Q: What is the target, and where is its site?

A: It is a DUF1905 domain-containing protein from an unclassified Sphingomonas, possibly just one domain. The site combines aromatic strand residues with loops and charged side chains.

Q: The target sequence is: MTDSDDPTHEFETALWRWTPEPPAKGSWHFVTIDGEAADAIRALGFERRMLGGARGFGAVRLRASVNGVPFETSAFPQKESGGYLLPVKAAVRKAAGVGEGDLVTIGLWA

The starting antibody Fv is: VH: EVQLVESGGGLVQPGGSLRLSCAASGFTIIPASMHWVRQAPGKGLEWVASIYPYFGIISYADSVKGRFTISADTSKNTAYLQMNSLRAEDTAVYYCARRDDDWSDDDDYLDYWGQGTLVTVSS VL: DIQMTQSPSSLSASVGDRVTITCRASQSISSWLAWYQQKPGKAPKLLIYSASSLASGVPSRFSGSRSGTDFTLTISSLQPEDFATYYCQQRFDDIRTFGQGTKVEIK

This is the structural model for those sequences.
Amino acid sequence: MTDSDDPTHEFETALWRWTPEPPAKGSWHFVTIDGEAADAIRALGFERRMLGGARGFGAVRLRASVNGVPFETSAFPQKESGGYLLPVKAAVRKAAGVGEGDLVTIGLWA
Amino acid sequence: EVQLVESGGGLVQPGGSLRLSCAASGFTIIPASMHWVRQAPGKGLEWVASIYPYFGIISYADSVKGRFTISADTSKNTAYLQMNSLRAEDTAVYYCARRDDDWSDDDDYLDYWGQGTLVTVSS
Amino acid sequence: DIQMTQSPSSLSASVGDRVTITCRASQSISSWLAWYQQKPGKAPKLLIYSASSLASGVPSRFSGSRSGTDFTLTISSLQPEDFATYYCQQRFDDIRTFGQGTKVEIK
């Protein structure tokens, strides 16, 4: 049972909202991941892609938590920083009681 | 009311080329992903290619890699599939689909498909 | 590539029957699996995402479950509109493999 295991990385960061330029509609909520946590995600993604011979780094599927609420998601590479963006979907935000601008505790199993 | 409309199918000789279009309305293709899935007559579904335009992530099935190119024009809210060096085994109905793994704030747009466009590769 | 082995390839059933379709992944894909329904001449329709989550507007008679690399779609009481072909698709890696499909036919 993985529910008893602590995340391999845990940190606080701000939840932020992305919206496209008009006239496009929709929005996403993200957290930004950098430092050791980003390095771990990158290593996991590289390990998975070695068998396929890929040149770049795509999205990395992983288990995460927001204020202890677990979910599976993807981390998307942010090329300029070498970090990752991790979307936090509406159901998770509702369960954790968080929204745009809130400081949240992120857990990663990477 | 999300709509995806494929166009550009038709009859083509082996070794020929076609460009398929997938015009999206009711949502933006950013940061959503767009996919091409094909189905040969009487056969199952085969994933062909994906693009995440915002993240610059593109993937292809081995069967089409090097011959097909997926792209997107965000100003036209349209995805494309350029198909070169076509073979008889590429004959299929080609669907475009929006993929959403609950990443957007809009719960109603998890997965949408167009009605398909037929590509026939025959001598 | 991750292979999805779907079974059975076809089945015959009557209205009211409980129907079970399985997919086995060639490696762990966690819960990154979707189930689709397709009727002749139509595009596929999403039924289940994340192995067990019901898509919006899908009747509650459909359910999905996971045991390791084995995934199951269940229709608790088959209805006339459920006669269709069903596909699983893994969404774990960038290569999005489908199962071969299961045709559900009237007995």

How do they meet?

A: All structures and binding effects here are computed, not measured. Numbering is sequential along each chain. The heavy chain (HC) covers target Trp18, Trp28, Phe30 and Phe76, while the light chain (LC) meets target Arg48, Arg61 and Glu72. Each variant builds on the current lead and is compared with it.

Q: What does HC p.Ile57Leu/LC p.Asp93His/LC p.Arg96Leu do?

A: The modelled interaction gets weaker. HC Leu57 in CDR-H2 trades target Gly58 and Ala59 for Phe57. In CDR-L3, His93 reaches target Arg48, while Leu96 removes a like charge near target Arg61 but makes no lasting contact. The pose shifts, and HC Asp102 loses its salt bridge to target Lys89.

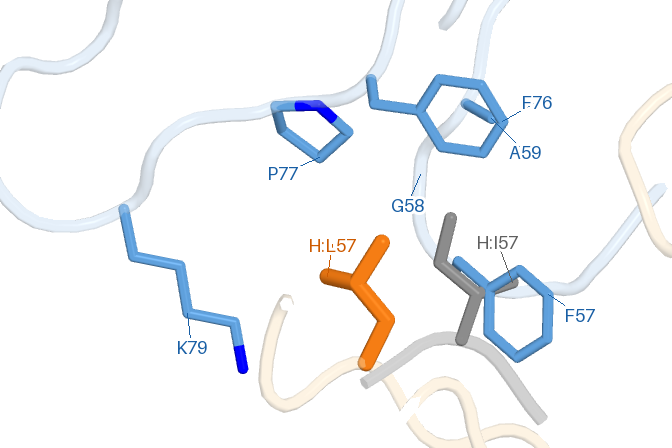
HC p.Ile57Leu near target Phe57, Phe76 and Pro77, with the old side chain gray, the new orange and target residues blue. These views use one predicted model apiece and draw its polar contacts as dashes; only those that persist from model to model count as bonds in the text.

Q: And HC p.Pro31Ile/HC p.Asp106Phe/LC p.Phe92Lys?

A: It is expected to reduce affinity. HC Ile31 in CDR-H1 keeps target Trp18 and Trp28, and HC Phe106 in CDR-H3 reaches target Phe30 and Phe76 in a shifted pose. However, LC Lys92 gives up packing against target Arg48 and Arg61, where a positive charge probably fits poorly.

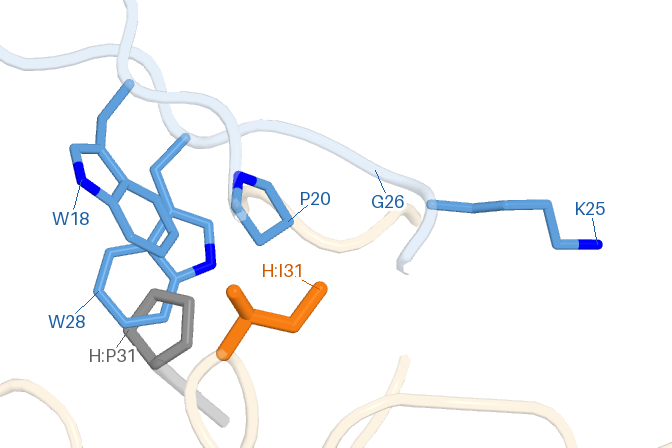
HC p.Pro31Ile near target Trp18 and Trp28.

Q: What about HC p.Ile57Leu/LC p.Phe92Trp?

A: Predicted affinity is about unchanged. HC Leu57 retains target Phe76 and Pro77. LC Trp92 lies against both target arginines, as phenylalanine does, and adds a backbone hydrogen bond to Arg61. Both replacements preserve the side chain's character.

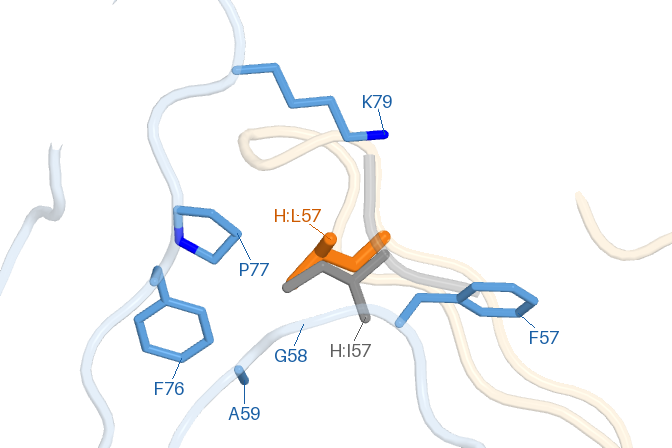
HC p.Ile57Leu near target Phe57, Phe76 and Pro77.

Q: How does HC p.Thr28Trp/HC p.Tyr52Leu fare?

A: It is computed to be strongly unfavorable. In the current lead, HC Thr28 in CDR-H1 rests on target Pro20 and Ala24, and HC Tyr52 in CDR-H2 on target Phe76. The variant has no reliable pose, so contacts cannot explain the drop.

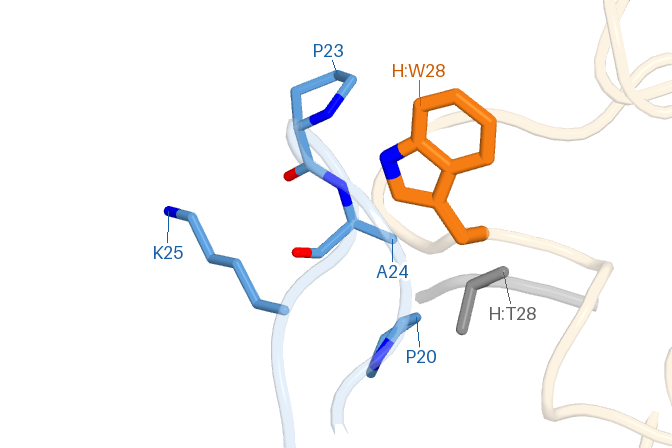
HC p.Thr28Trp near target Pro20 and Ala24.

Q: And HC p.Thr28Asn/HC p.Pro31Arg/LC p.Asp94Asn?

A: The modelled interaction weakens. HC Asn28 loses target Pro20, and HC Arg31 leaves target Trp18, hydrogen-bonding to the target Lys25 backbone instead. LC Asn94 in CDR-L3 remains peripheral, and the pose moves. Lost nonpolar packing may contribute.

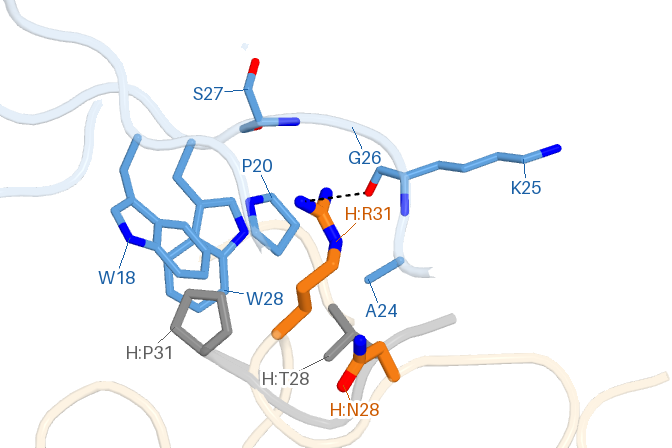
HC p.Pro31Arg/HC p.Thr28Asn near target Trp18, Pro20, Lys25 and Trp28.

Q: What follows from HC p.Tyr52Phe/HC p.Asp106His/LC p.Phe92Tyr?

A: This is computed to be unfavorable. HC Phe52 keeps target Phe76, while HC His106 loses a marginal contact with target Gly26. LC Tyr92 exchanges packing for hydrogen bonds with target Arg48 and Arg61, and the HC Asp102 salt bridge disappears. No single cause stands out.

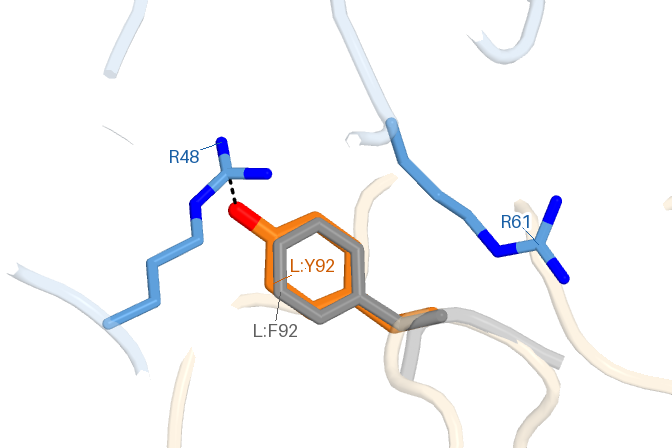
LC p.Phe92Tyr near target Arg48 and Arg61.

Q: What about HC p.Tyr54Phe/HC p.Ser104Trp?

A: The modelled interaction holds roughly steady. HC Phe54 in CDR-H2 adds target Phe30 to its Trp18 contact, and HC Trp104 in CDR-H3 touches target Trp28, as serine does. Losing the HC Asp102 salt bridge and HC Asp105's backbone bond to target Ser27 may offset any gain.

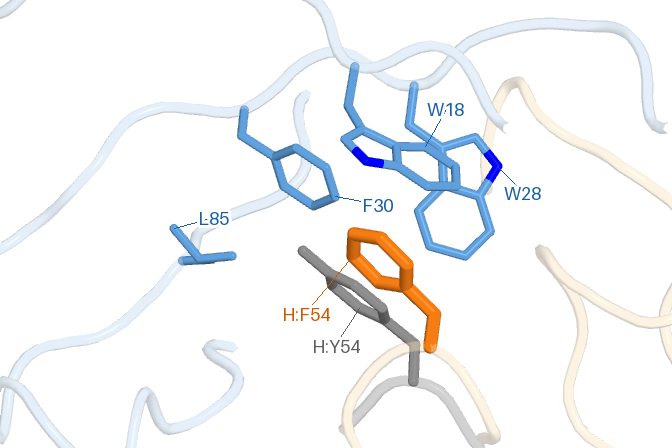
HC p.Tyr54Phe near target Trp18 and Phe30.

Q: And LC p.Ile95Leu/LC p.Arg96Glu?

A: It is expected to enhance affinity and becomes the current lead. LC position 95 makes no stable contact either way. LC Glu96 turns a like-charge encounter with target Arg61 into a salt bridge, the likelier explanation, although the replacements are not separated.

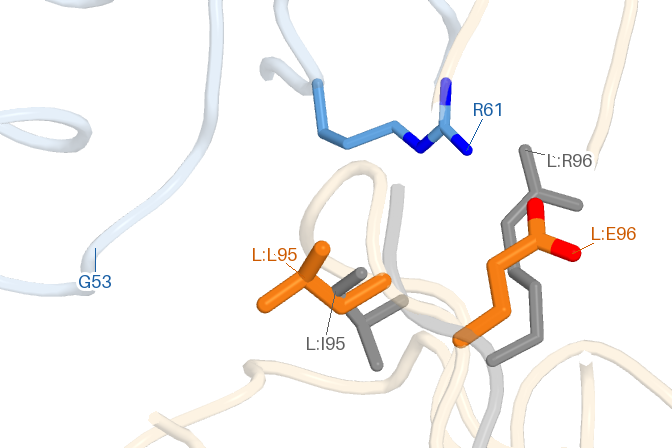
LC p.Arg96Glu/LC p.Ile95Leu near target Gly53 and Arg61.

Q: What does HC p.Tyr54Phe/LC p.Asp93His do?

A: Expected affinity hardly moves. HC Phe54 again gains target Phe30, and LC His93 moves from the edge of target Arg61 onto Gly52. The LC Glu96 salt bridge is lost, so either the gains compensate or that bridge is dispensable.

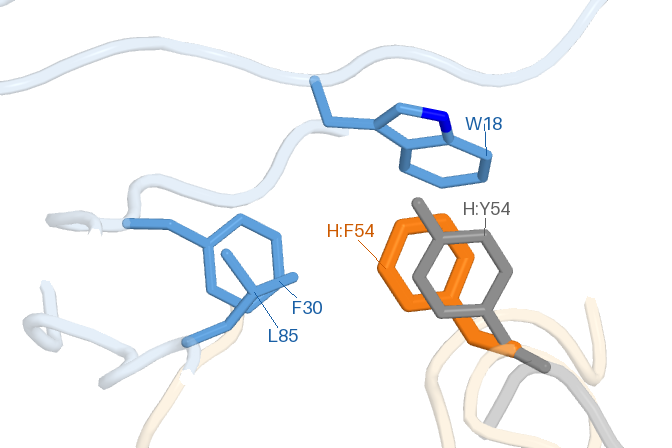
HC p.Tyr54Phe near target Trp18, Phe30 and Leu85.

Q: How about HC p.Gly56Tyr/LC p.Ser31Tyr?

A: The modelled interaction gets weaker. HC Tyr56 in CDR-H2 finds no partner where glycine grazes target Lys79. LC Tyr31 in CDR-L1 presses against target Glu72, which loses its hydrogen bond from LC Trp32. Extra bulk may suit these spots poorly.

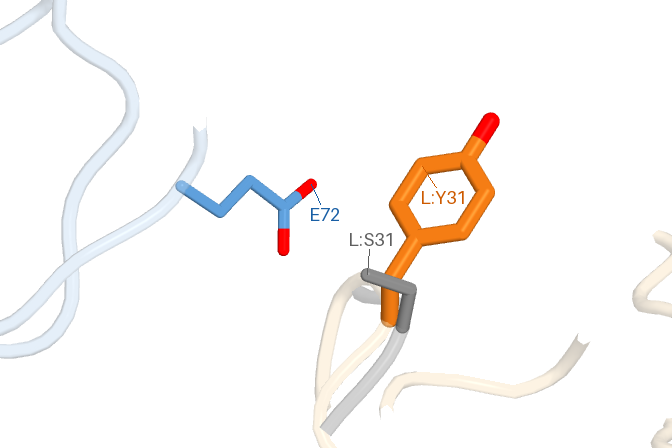
LC p.Ser31Tyr near target Glu72.

Q: And HC p.Tyr54Phe/HC p.Ile57Leu/LC p.Phe92Trp?

A: It is computed to be roughly neutral. HC Phe54 gains target Phe30, HC Leu57 releases target Gly58 and Ala59, and LC Trp92 adds its backbone bond to target Arg61. The LC Glu96 bridge again drops out.

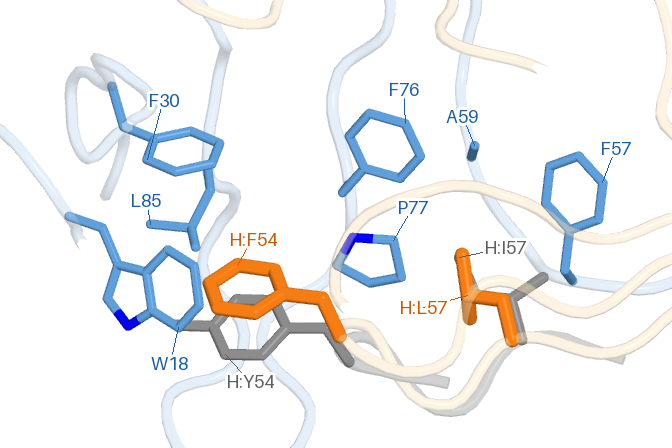
HC p.Ile57Leu/HC p.Tyr54Phe near target Trp18, Phe30, Phe76 and Pro77.

Q: What happens with HC p.Tyr52Leu/HC p.Asp100Ser/HC p.Asp105Asn?

A: It is expected to reduce affinity sharply. HC Leu52 still touches target Phe76, while Ser100 in CDR-H3 loses a faint contact with target Trp28. In a shifted pose, HC Asn105 forfeits aspartate's hydrogen bonds to target Ser27 and His29 and its salt bridge to Arg93. That pocket probably wants an acid, though Leu52 appears in both steep declines so far.

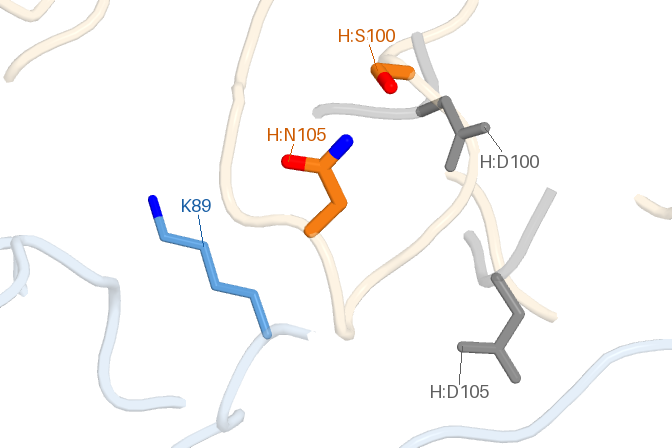
HC p.Asp105Asn/HC p.Asp100Ser near target Lys89, with the old binder laid onto the new pose.

Q: And HC p.Pro31Leu/HC p.Tyr54Phe/HC p.Ile57Leu?

A: The modelled interaction gets stronger, making this the current lead. HC Leu31 keeps target Trp18 and Trp28 and extends to Pro20, Gly26 and Ser27. HC Phe54 adds target Phe30, and HC Leu57 sheds target Ala59. Those two appear in earlier neutral variants, which suggests Leu31's broader packing matters, without isolating it.

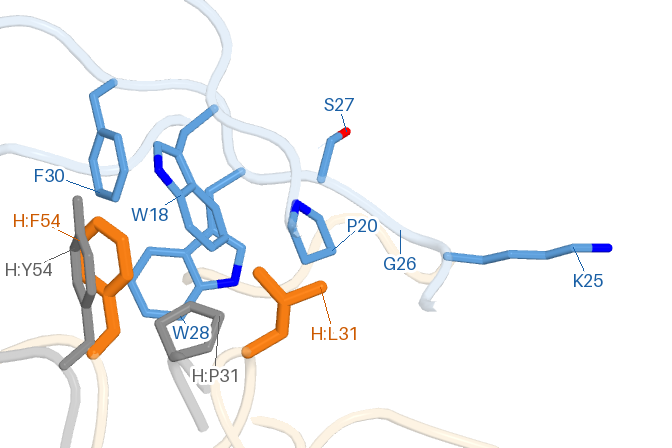
HC p.Pro31Leu/HC p.Tyr54Phe near target Trp18, Pro20, Trp28 and Phe30.

Q: What about HC p.Tyr52Arg/HC p.Gly56Tyr/LC p.Asp93Thr?

A: This is computed to be unfavorable. HC Arg52 keeps target Phe76 but brings charge to an aromatic patch, and HC Tyr56 only skims target Lys79. LC Thr93 loses aspartate's packing on target Ala54 and its hydrogen bond to the target Arg55 backbone. Any of these could contribute.

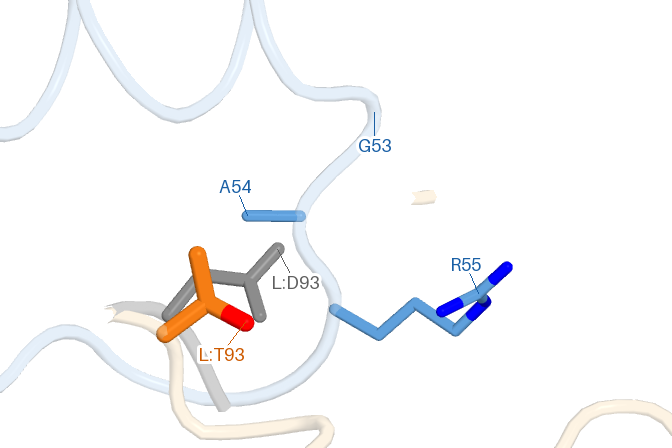
LC p.Asp93Thr near target Gly53, Ala54 and Arg55.

Q: How does HC p.Leu31Ala/HC p.Phe55Pro/HC p.Leu57Phe fare?

A: The modelled interaction gets much weaker. HC Ala31 retains only target Trp28. HC Pro55 in CDR-H2 keeps target Phe76 but abandons Trp28, Phe30 and Leu85, while HC Phe57 trades target Gly58 and Pro77 for Ala59. The smaller side chains probably leave the hydrophobic surface poorly covered.

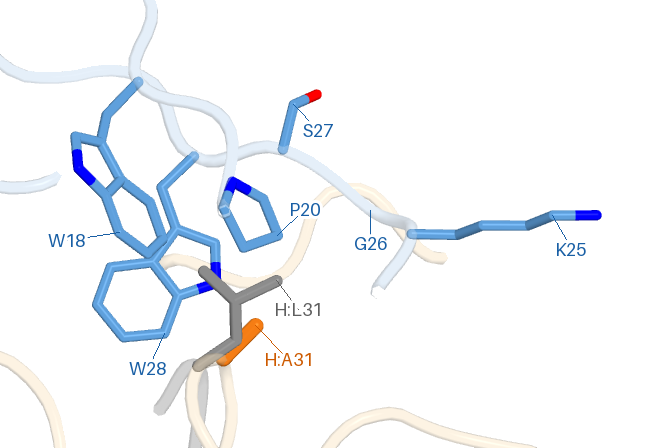
HC p.Leu31Ala near target Trp18, Pro20 and Trp28.

Q: And HC p.Asp102Ser/HC p.Trp103Glu/LC p.Ala51Asp?

A: It is expected to enhance affinity and becomes the current lead. In CDR-H3, Ser102 moves from the fringe of target Glu72 and Lys89 onto Trp28. HC Glu103 gives up tryptophan's packing on target Trp28, Phe76 and Pro87, but hydrogen-bonds to Ser27, His29 and the Ala90 backbone. It also takes over the salt bridge to target Arg93 from HC Asp105. LC position 51, in CDR-L2, stays out of contact. A better-seated acid plausibly explains the gain, though no variant tests it alone.

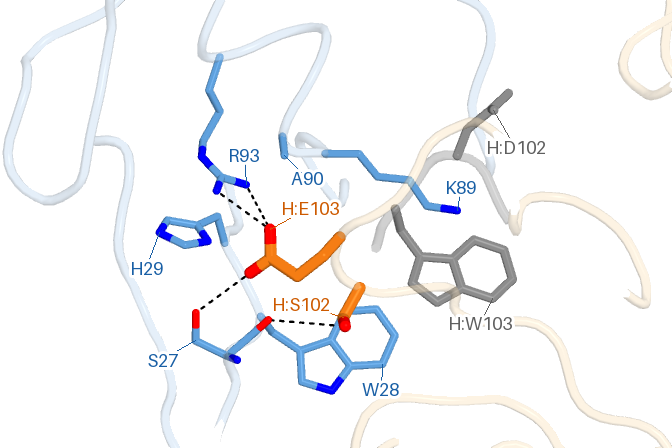
HC p.Trp103Glu/HC p.Asp102Ser near target Ser27, Trp28, His29 and Arg93, with the old binder laid onto the new pose.

Q: Which design is best overall?

A: That last variant, with a confidently modelled interface and far stronger predicted binding than the start. It carries HC p.Pro31Leu/p.Tyr54Phe/p.Ile57Leu/p.Asp102Ser/p.Trp103Glu and LC p.Ala51Asp/p.Ile95Leu/p.Arg96Glu.

Its sequence is: VH: EVQLVESGGGLVQPGGSLRLSCAASGFTIILASMHWVRQAPGKGLEWVASIYPFFGLISYADSVKGRFTISADTSKNTAYLQMNSLRAEDTAVYYCARRDDSESDDDDYLDYWGQGTLVTVSS VL: DIQMTQSPSSLSASVGDRVTITCRASQSISSWLAWYQQKPGKAPKLLIYSDSSLASGVPSRFSGSRSGTDFTLTISSLQPEDFATYYCQQRFDDLETFGQGTKVEIK

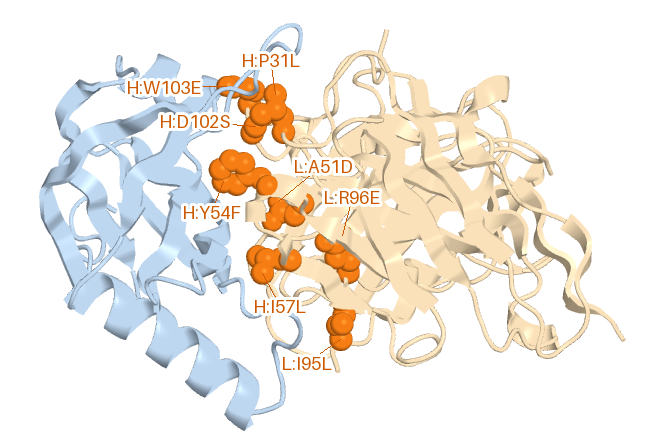
The final complex, with the target pale blue, the binder pale orange and side chains differing from the start as orange spheres.

Q: What does this target want from a binder?

A: The predictions favor hydrophobic coverage of target Trp18, Trp28, Phe30 and Phe76, supplied by HC Leu31, Tyr52, Phe54, Phe55 and Leu57. They also favor a CDR-H3 acid, at HC 103 or 105, facing target Ser27, His29 and Arg93.

Around target Arg61, they favor phenylalanine or tryptophan at LC 92 and nearby acids. The final salt bridge there comes from LC Asp94, so Glu96 may help mainly by removing repulsion. LC Ser30, Ser31 and Trp32 supply hydrogen bonds to target Glu72.

The predictions disfavor variants that shrink HC 55, replace HC Tyr52, put tyrosine at HC 56 or lysine at LC 92, or leave target Arg93 without an acid. Each comes with other replacements, so these warnings remain inferences.